User: Which surface of the target does this nanobody cover? The target is a Mycobacteriaceae protein containing an RNA polymerase sigma factor 70 region 4 type 2 domain.

Target: MTDGRVIRQAMAMLPVPHRALIYRAYYLGRTTAQIASEYCTTEPVVRTELHEAMLELRRILRGAHAAV

Starting nanobody: QVQLVESGGGLVQAGGSLRLSCAASGRTSSLNRMGWFRRAPGKEREFVATIIPMLDVAFYTDSVKGRFTISRDHAKNTVSLQMNSLRPEDTAVYYCAAAERGLFGSSEEDYDYWGQGTRVTVSA

Structure prediction before any mutation:
């Protein structure tokens, strides 16, 4: 019923760089090679940062699950 | 092109358990989300469960919370639904669904691919 709202709120709580990485990867379907090119960096750096962004999202969602 | 094949349906007594499985094949690297829906006789297909990509965070429709558990194995491109404490109202055809984009969806239109369904019958 409000699960989509919970996800949107959790995304909004992320630092802007982390939110942007998740959006590019999961909503825009960018590959790590594409993101690396866009950010002028390497794929291993993108993989590490995306992993950290997803772990942060998980922590936020687990907090929301506990409160609901 | 993605194909989804459900398995594990059958007849079970009320209070019993079943484990449904869904195997994805084809261009599975394009799949972000997988989930389960069900259609009871005479009703519209309804959302049952989904799991956020690459995380162990799951969402369930209220009527199954605490009884059903969704899990996903990315390496095997499978999603499973463990159904415990089954009730006659859980009787339905269960459908696996998948989508290429986004993190969450609880409506039919949020999903791109569908399995043929597996029948679950829970006898009183």
């Amino acid at each position: 019923m409000t699960d989509g709202r919970v996800i949107r709120q959790a995304m909004a709580m992320l630092p802007v760089p982390h939110r942007a990485l998740i959006y590019r990867a999961y909503y825009l379907g960018r590959t790590t090679a594409q993101i690396a090119s866009e950010y002028c960096t390497t794929e291993p750096v993108v993989r590490t940062e995306l992993h950290e962004a997803m772990l942060e999202l998980r922590r936020i969602l687990r907090g929301a699950h506990a409160a609901v | 092109q993605v194909q989804l094949v459900e398995s594990g349906g059958g007849l079970v007594q009320a209070g019993g358990s079943l484990r449904l499985s869904c195997a994805a094949s084809g261009r599975t690297s394009s799949l972000n989300r997988m989930g389960w829906f069900r259609r009871a006789p005479g009703k519209e297909r309804e959302f049952v469960a989904t799991i956020i990509p690459m995380l162990d965070v799951a969402f369930y429709t209220d009527s199954v919370k605490g009884r059903f558990t969704i899990s996903r194995d990315h390496a095997k491109n499978t999603v499973s639904l463990q159904m415990n404490s089954l009730r006659p109202e859980d009787t339905a055809v269960y459908y696996c669904a998948a989508a290429e984009r986004g993190l969450f969806g609880s409506s039919e239109e949020d999903y791109d691919y569908w399995g043929q369904g597996t029948r679950v019958t829970v006898s009183a």

Advisor: It covers a mostly helical face, where target I7, Y26, Y27, M54 and L61 offer nonpolar surface alongside charged D3, R58 and R62. CDR2 and CDR3 supply most of the contacts. Numbering runs sequentially along each chain, without an antibody scheme. All structures and outcomes here are model predictions, and experiments might show something different.

User: What does F to I at position 104 of the binder do?

Advisor: In CDR3, F104 lies against target D3, G4 and I7. The substitution is computed to be unfavorable. No reliable pose emerges, but a smaller, branched hydrocarbon may cover this partly polar patch poorly while offering no hydrogen bond in return.

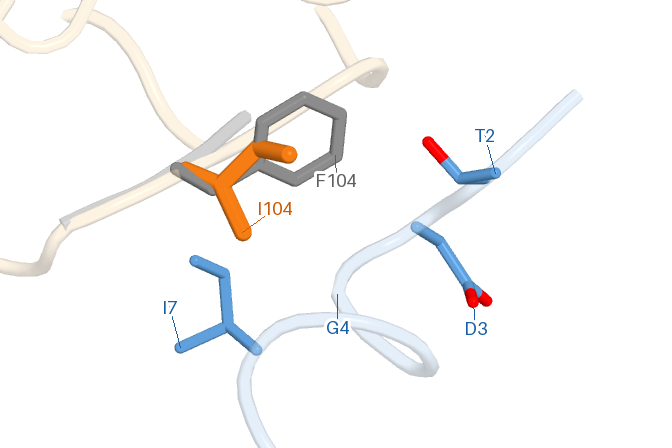
F to I at position 104, with the old side chain gray, the new one orange and target T2, D3, G4 and I7 blue. Each close-up shows one of several predicted models, with close polar atoms joined by dashes; the description keeps to bonds found in a majority of the models.

User: What about S to F at 29, D to G at 56, A to T at 58 and Y to F at 111?

Advisor: Binder D56 forms a salt bridge with target R62, binder A58 grazes target H65, and the other two make no lasting contact. The modelled interaction gets weaker than the start's. Losing the salt bridge could contribute, though the pose is uncertain and no substitution is isolated.

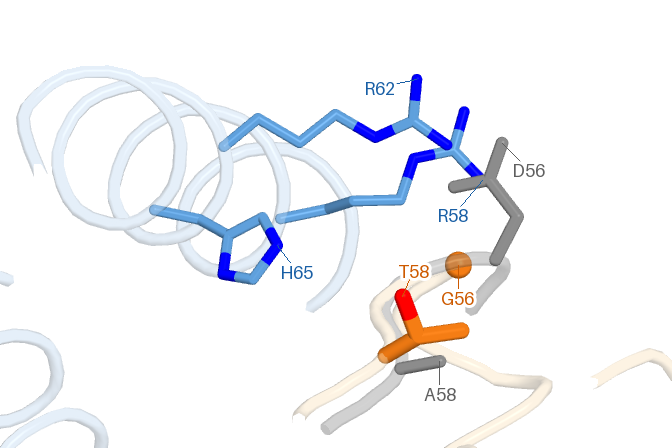
D to G at 56 and A to T at 58, near target R58, R62 and H65.

User: And N to D at 32, L to R at 55, V to W at 57 and G to K at 102?

Advisor: Binder N32 and G102 hydrogen-bond to the backbone of target Y26. Binder L55 rests on target M54 and R58, and binder V57 on target L61. This design is predicted to diminish binding. Its placement is unresolved, but an arginine near target R58 may be repelled, and the added bulk may crowd the interface.

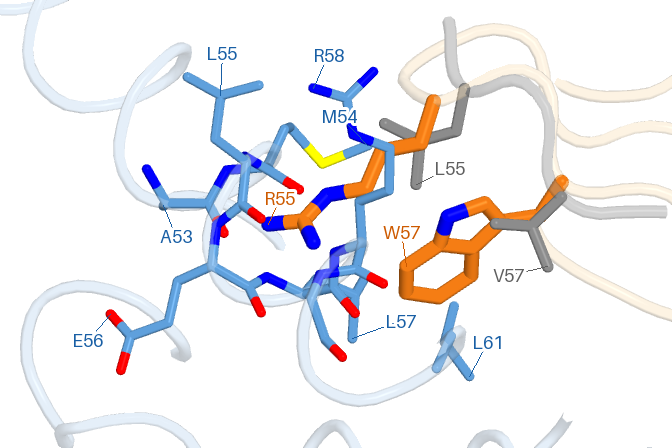
V to W at 57 and L to R at 55, overlaid on the earlier pose by target M54, R58 and L61.

User: How about P to W at 53, M to F at 54, L to G at 103 and S to N at 106?

Advisor: Target Y26 meets binder P53, L103 and, faintly, M54. Binder L103 also engages target Y27, while binder S106 has no steady partner. The combination is computed to be unfavorable, with no dependable pose. Glycine removes the leucine's packing surface, which is one plausible cause among several.

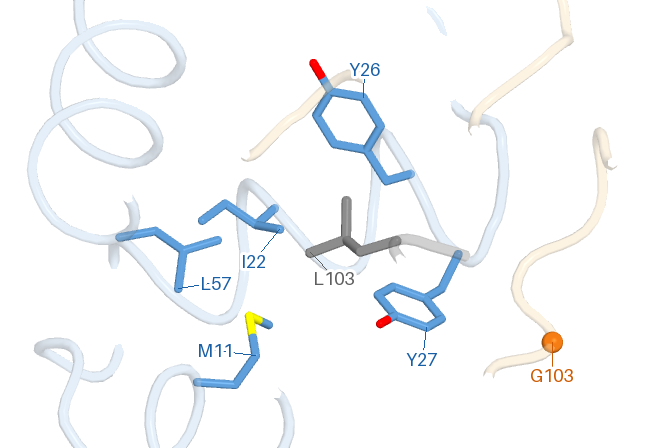
L to G at 103, overlaid on the earlier pose by target I22, Y26 and Y27.

User: What does L to V at position 103 do alone?

Advisor: Binder L103 nestles against target Y26 and Y27, and its backbone hydrogen-bonds to the latter. With valine, the modelled interaction gets weaker. The new contacts are unclear, but since both residues are nonpolar, reach and shape probably matter here.

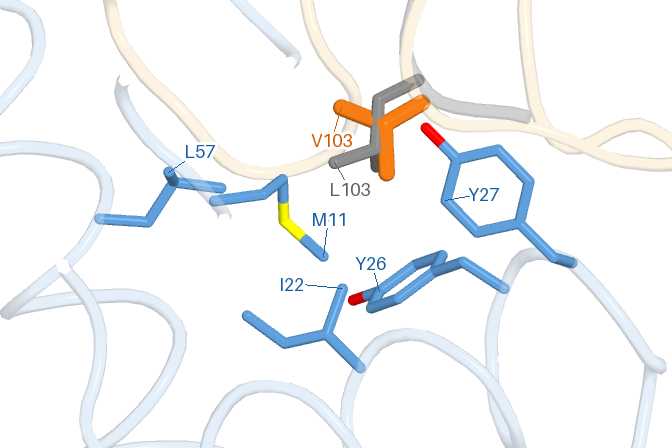
L to V at 103, among target I22, Y26, Y27 and L57.

User: And N to Y at 32, D to L at 56, A to L at 58 and F to N at 59?

Advisor: The first three meet target Y26, R62 and, marginally, H65, respectively. Binder F59 spreads across target D3, I7 and H65. These substitutions are predicted to diminish binding. No clear pose results, though giving up both a salt bridge and a broad aromatic contact is a likely cost.

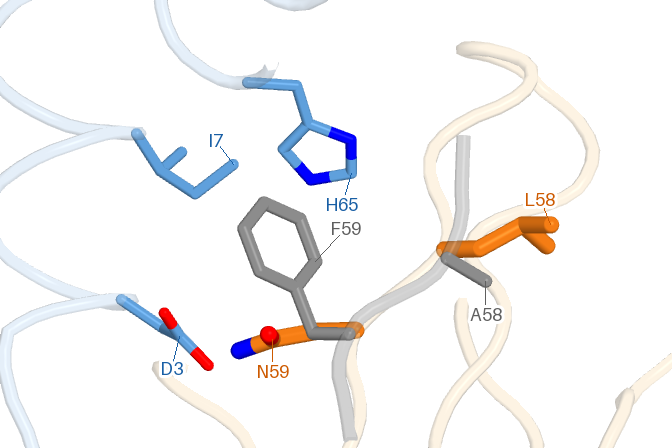
F to N at 59 and A to L at 58, overlaid on the earlier pose by target D3, I7 and H65.

User: What about L to F at 55, V to E at 57, F to R at 59 and R to W at 101?

Advisor: Binder L55, V57 and F59 pack against the helices, at target M54, L61 and I7 among others. Binder R101 hydrogen-bonds to the backbone of target Y27 and L28. The modelled interaction gets weaker, and the pose is in doubt. Putting charges at 57 and 59 may spoil nonpolar packing.

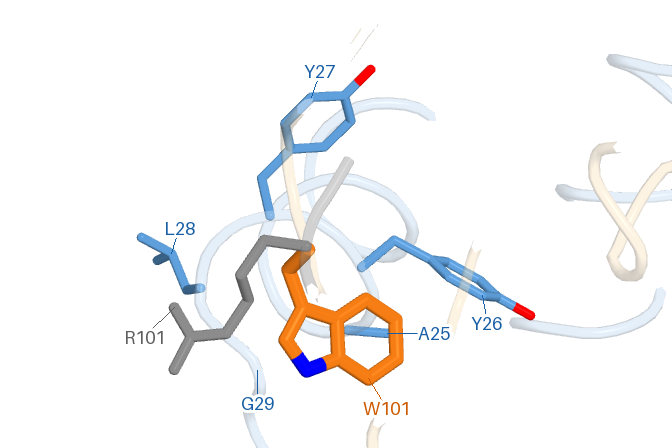
R to W at 101, overlaid on the earlier pose by target Y27, L28 and G29.

User: What happens with M to A at position 54?

Advisor: The binder's M54 only brushes target Y26. Predicted binding is essentially unchanged, so the start remains the running best. Alanine settles against that tyrosine, suggesting that the long methionine is dispensable.

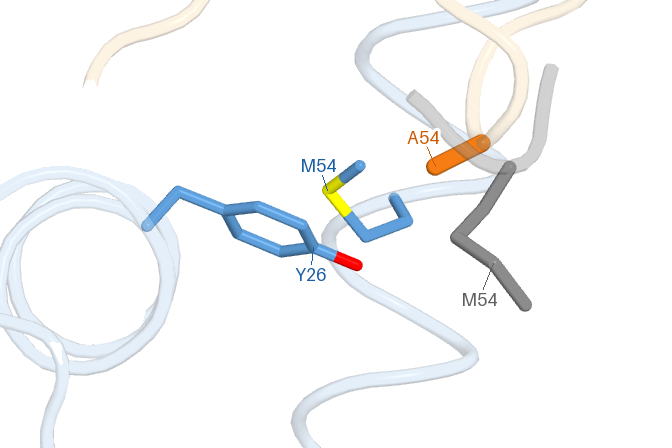
M to A at 54, beside target Y26 and M54.

User: And P to T at position 53?

Advisor: Binder P53 leans on target Y26. The substitution is computed to be about neutral and is not kept. Threonine has no stable contact, and binder R101 loses its hydrogen bond to target L28, but binder M54 now packs against target Y26, perhaps compensating.

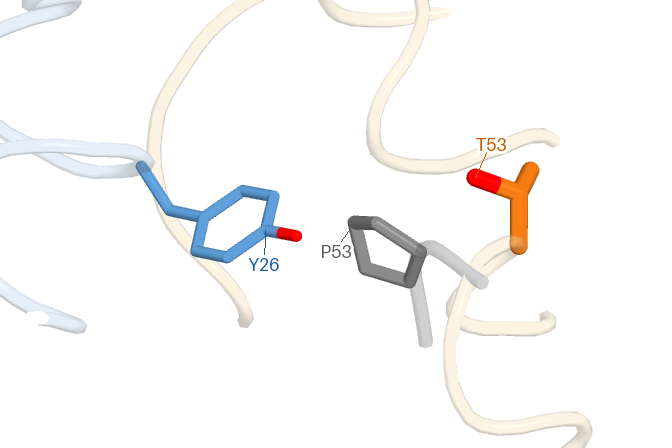
P to T at 53, beside target Y26.

User: How about A to Y at 58, F to Q at 59, L to M at 103 and F to Q at 104?

Advisor: Binder A58 skims target H65, both phenylalanines touch target D3 and I7, and the leucine meets target Y26 and Y27. The design is computed to be unfavorable. Its geometry is unreliable, but removing both rings may leave target I7 poorly covered.

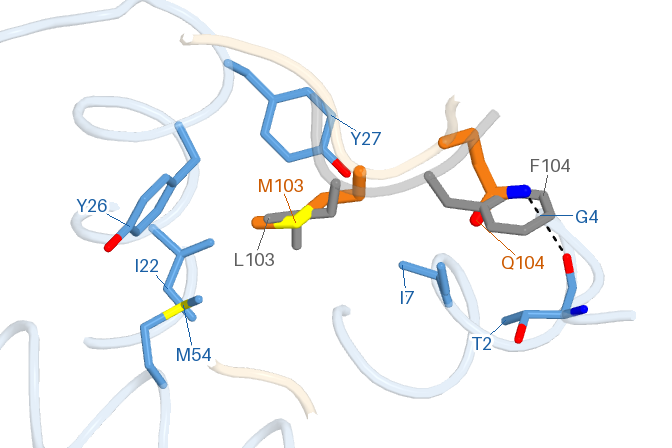
L to M at 103 and F to Q at 104, near target G4, I7, Y26 and Y27.

User: What does M to V at position 54 do?

Advisor: This again replaces a glancing contact with target Y26. The modelled interaction stays about as strong, and the start is retained. Valine touches target Y26 and M54, and the binder backbone at 54 and 55 hydrogen-bonds to target R58. The contacts do not explain why no benefit follows.

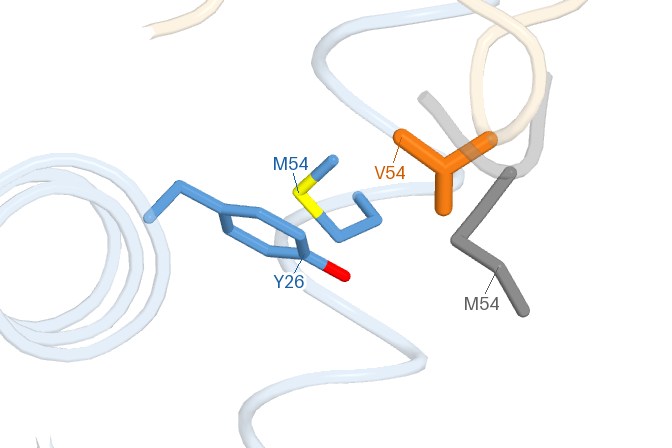
M to V at 54, beside target Y26 and M54.

User: And L to W at position 103?

Advisor: This is the leucine against target Y26 and Y27. Tryptophan is predicted to diminish binding and yields no trustworthy pose. Since smaller valine also falls short, the site seems to prefer leucine's particular size and shape.

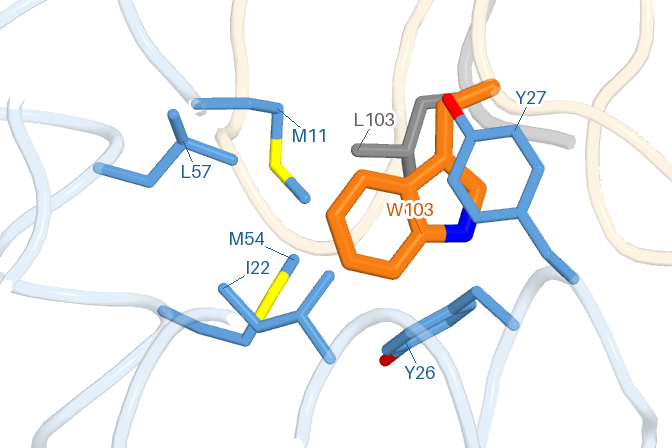
L to W at 103, overlaid on the earlier pose by target I22, Y26, Y27 and M54.

User: What happens with F to E at position 104?

Advisor: The old ring lies on target D3, G4 and I7. The modelled interaction gets much stronger, making this design the running best. Glutamate touches target G4 and Y27 and hydrogen-bonds to the tyrosine. Target D3 gains a salt bridge from binder R33 and a backbone hydrogen bond from binder G105, while binder L103 reaches target I7. Binder R101 loses its hydrogen bond to target L28 and its contact with target G29.

A carboxylate is a good partner for a tyrosine hydroxyl, and removing the ring may also open target D3 to polar partners.

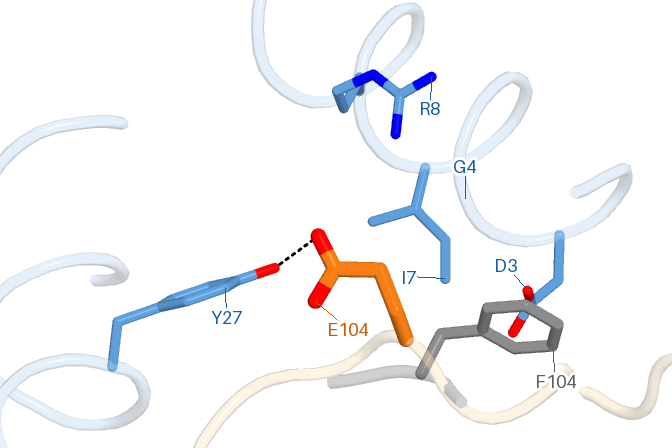
F to E at 104, near target D3, G4, I7, R8 and Y27.

User: On that design, what about P to L at 53, M to A at 54, A to T at 58 and E to S at 109?

Advisor: Here binder P53 and E109 lack steady contacts, binder M54 rests on target Y26 and M54, and binder A58 grazes target H65. The set is predicted to boost binding, and all four join E104 in the running best. Binder A54 meets target Y26, and the backbone of binder T58 hydrogen-bonds to target H65. Binder L53 and S109 remain unengaged, and E104 leaves target G4. CDR2 may sit better, but no single substitution can be credited.

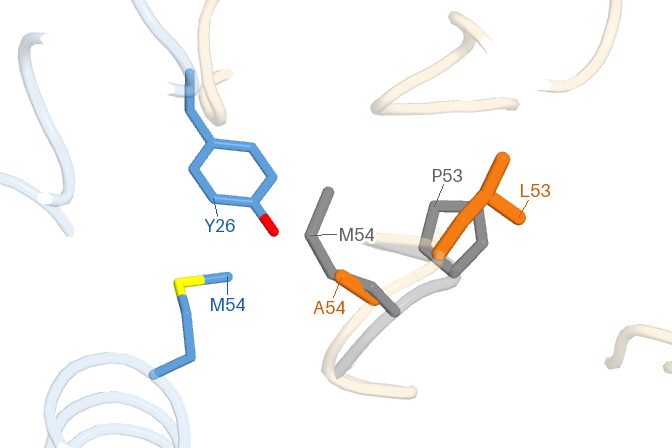
M to A at 54 and P to L at 53, near target Y26 and M54.

User: And T to E at 50, R to L at 101, L to Y at 103 and S to Q at 106?

Advisor: Target D3 is lightly touched by binder T50 and now hydrogen-bonded by binder S106. Binder R101 meets target L28, and binder L103 meets target I7, Y26 and Y27. Against the running best, this is computed to be strongly unfavorable. The pose is unresolved, but repulsion near target D3 and crowding at 103 are both plausible.

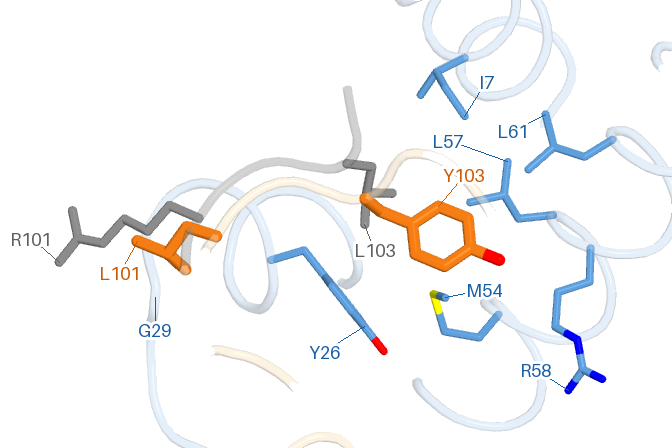
L to Y at 103 and R to L at 101, with target I7, Y26, G29 and M54.

User: How about A to I at 54, F to T at 59, R to I at 101 and E to Y at 104?

Advisor: Binder A54, R101 and E104 contact target Y26, L28 and Y27, respectively, and binder F59 covers target D3, V6, I7 and H65. The modelled interaction gets far weaker, with no convincing placement. Losing the carboxylate together with the ring at 59 may account for it.

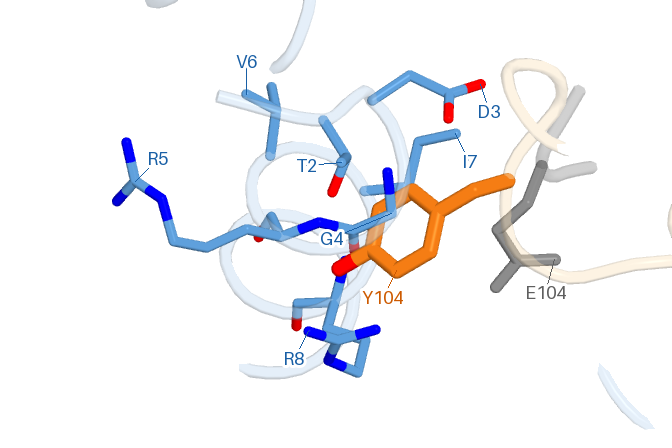
E to Y at 104, overlaid on the earlier pose by target D3, G4, I7 and R8.

User: What about L to I at 53, G to Q at 102, G to S at 105 and S to N at 106?

Advisor: Binder L53 has no regular partner. Binder G102 bonds backbone to backbone with target Y26, while binder G105 and S106 hydrogen-bond to target D3. This design is predicted to diminish binding sharply. Its contacts are uncertain, but glycine allows backbone turns that other residues resist, and CDR3 may need them.

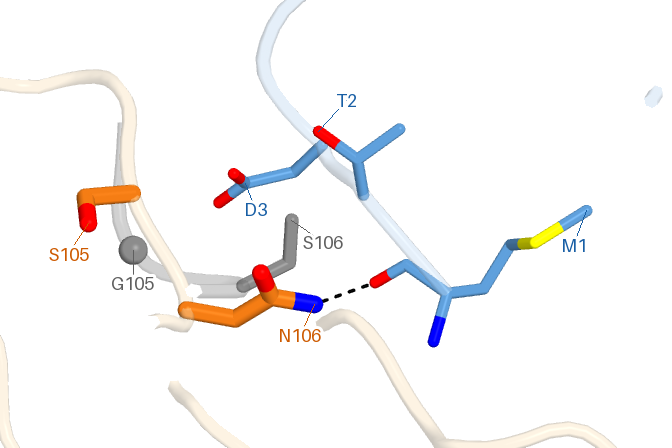
S to N at 106 and G to S at 105, near target M1, T2 and D3.

User: And R to P at 33, A to E at 54, T to S at 58 and E to F at 104?

Advisor: In order, the old residues form a salt bridge with target D3, touch target Y26, and hydrogen-bond to target H65 and Y27. The combination is computed to be highly unfavorable and has no settled pose. Proline cannot form the salt bridge, nor phenylalanine a comparable side-chain hydrogen bond, so both may contribute.

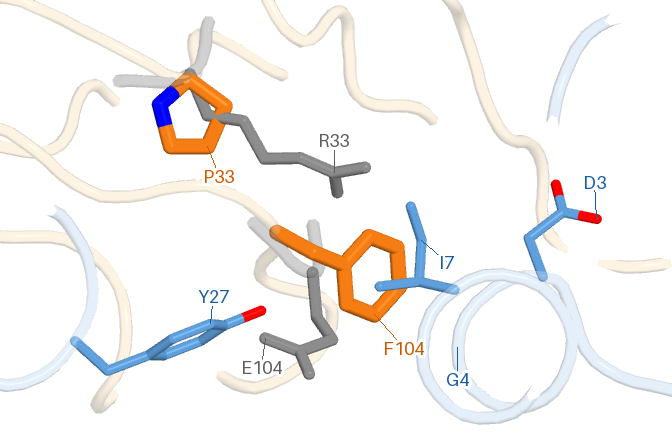
E to F at 104 and R to P at 33, with target D3, G4, I7 and Y27.

User: What does E to F at position 104 do alone?

Advisor: Binder E104 packs against and hydrogen-bonds to target Y27. With the ring restored, the modelled interaction gets much weaker. Phenylalanine returns to target D3, G4 and I7, binder L103 loses target I7, and binder G105 and S106 lose their backbone hydrogen bonds to target D3. This suggests that glutamate helps seat the surrounding loop.

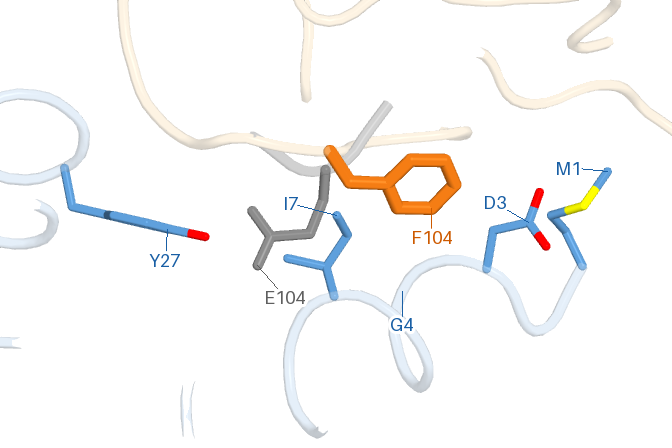
E to F at 104, near target D3, G4, I7 and Y27.

User: Which design is best overall?

Advisor: It combines F to E at 104 with P to L at 53, M to A at 54, A to T at 58 and E to S at 109. Its predicted binding is far stronger than the start's, with moderate confidence in the interface.

Final design: QVQLVESGGGLVQAGGSLRLSCAASGRTSSLNRMGWFRRAPGKEREFVATIILALDVTFYTDSVKGRFTISRDHAKNTVSLQMNSLRPEDTAVYYCAAAERGLEGSSESDYDYWGQGTRVTVSA

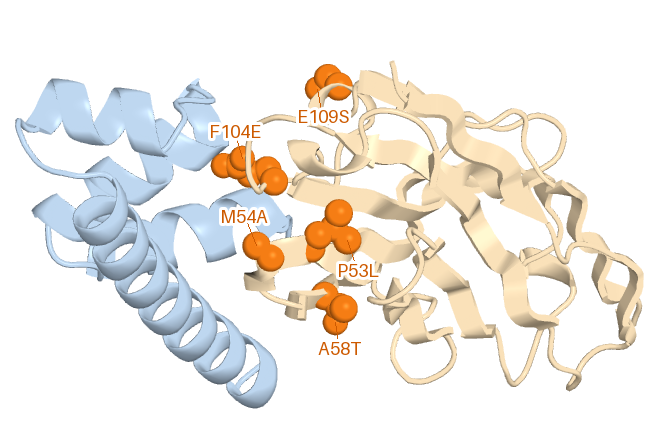
The whole final complex, with the target pale blue, the binder pale orange and side chains that differ from the start as orange spheres.

User: What does this target want from a binder?

Advisor: The predictions most clearly favor glutamate at 104, hydrogen-bonding to target Y27, and leucine at 103, fitted against target I7, Y26 and Y27.

Other preferences rest on contacts and combined substitutions, so they are less certain. Target D3 appears to suit polar partners: binder R33, the G105 backbone and S106. Binder N32 and G102 hold the backbone of target Y26, while nonpolar binder L55, V57 and F59 cover the helices. Binder positions 53 and 54 tolerate some variety.

The predictions disfavor phenylalanine or isoleucine at 104 and valine or tryptophan at 103. More tentatively, they argue against replacing the glycines at 102 and 105, or putting charges at 55, 57 and 59.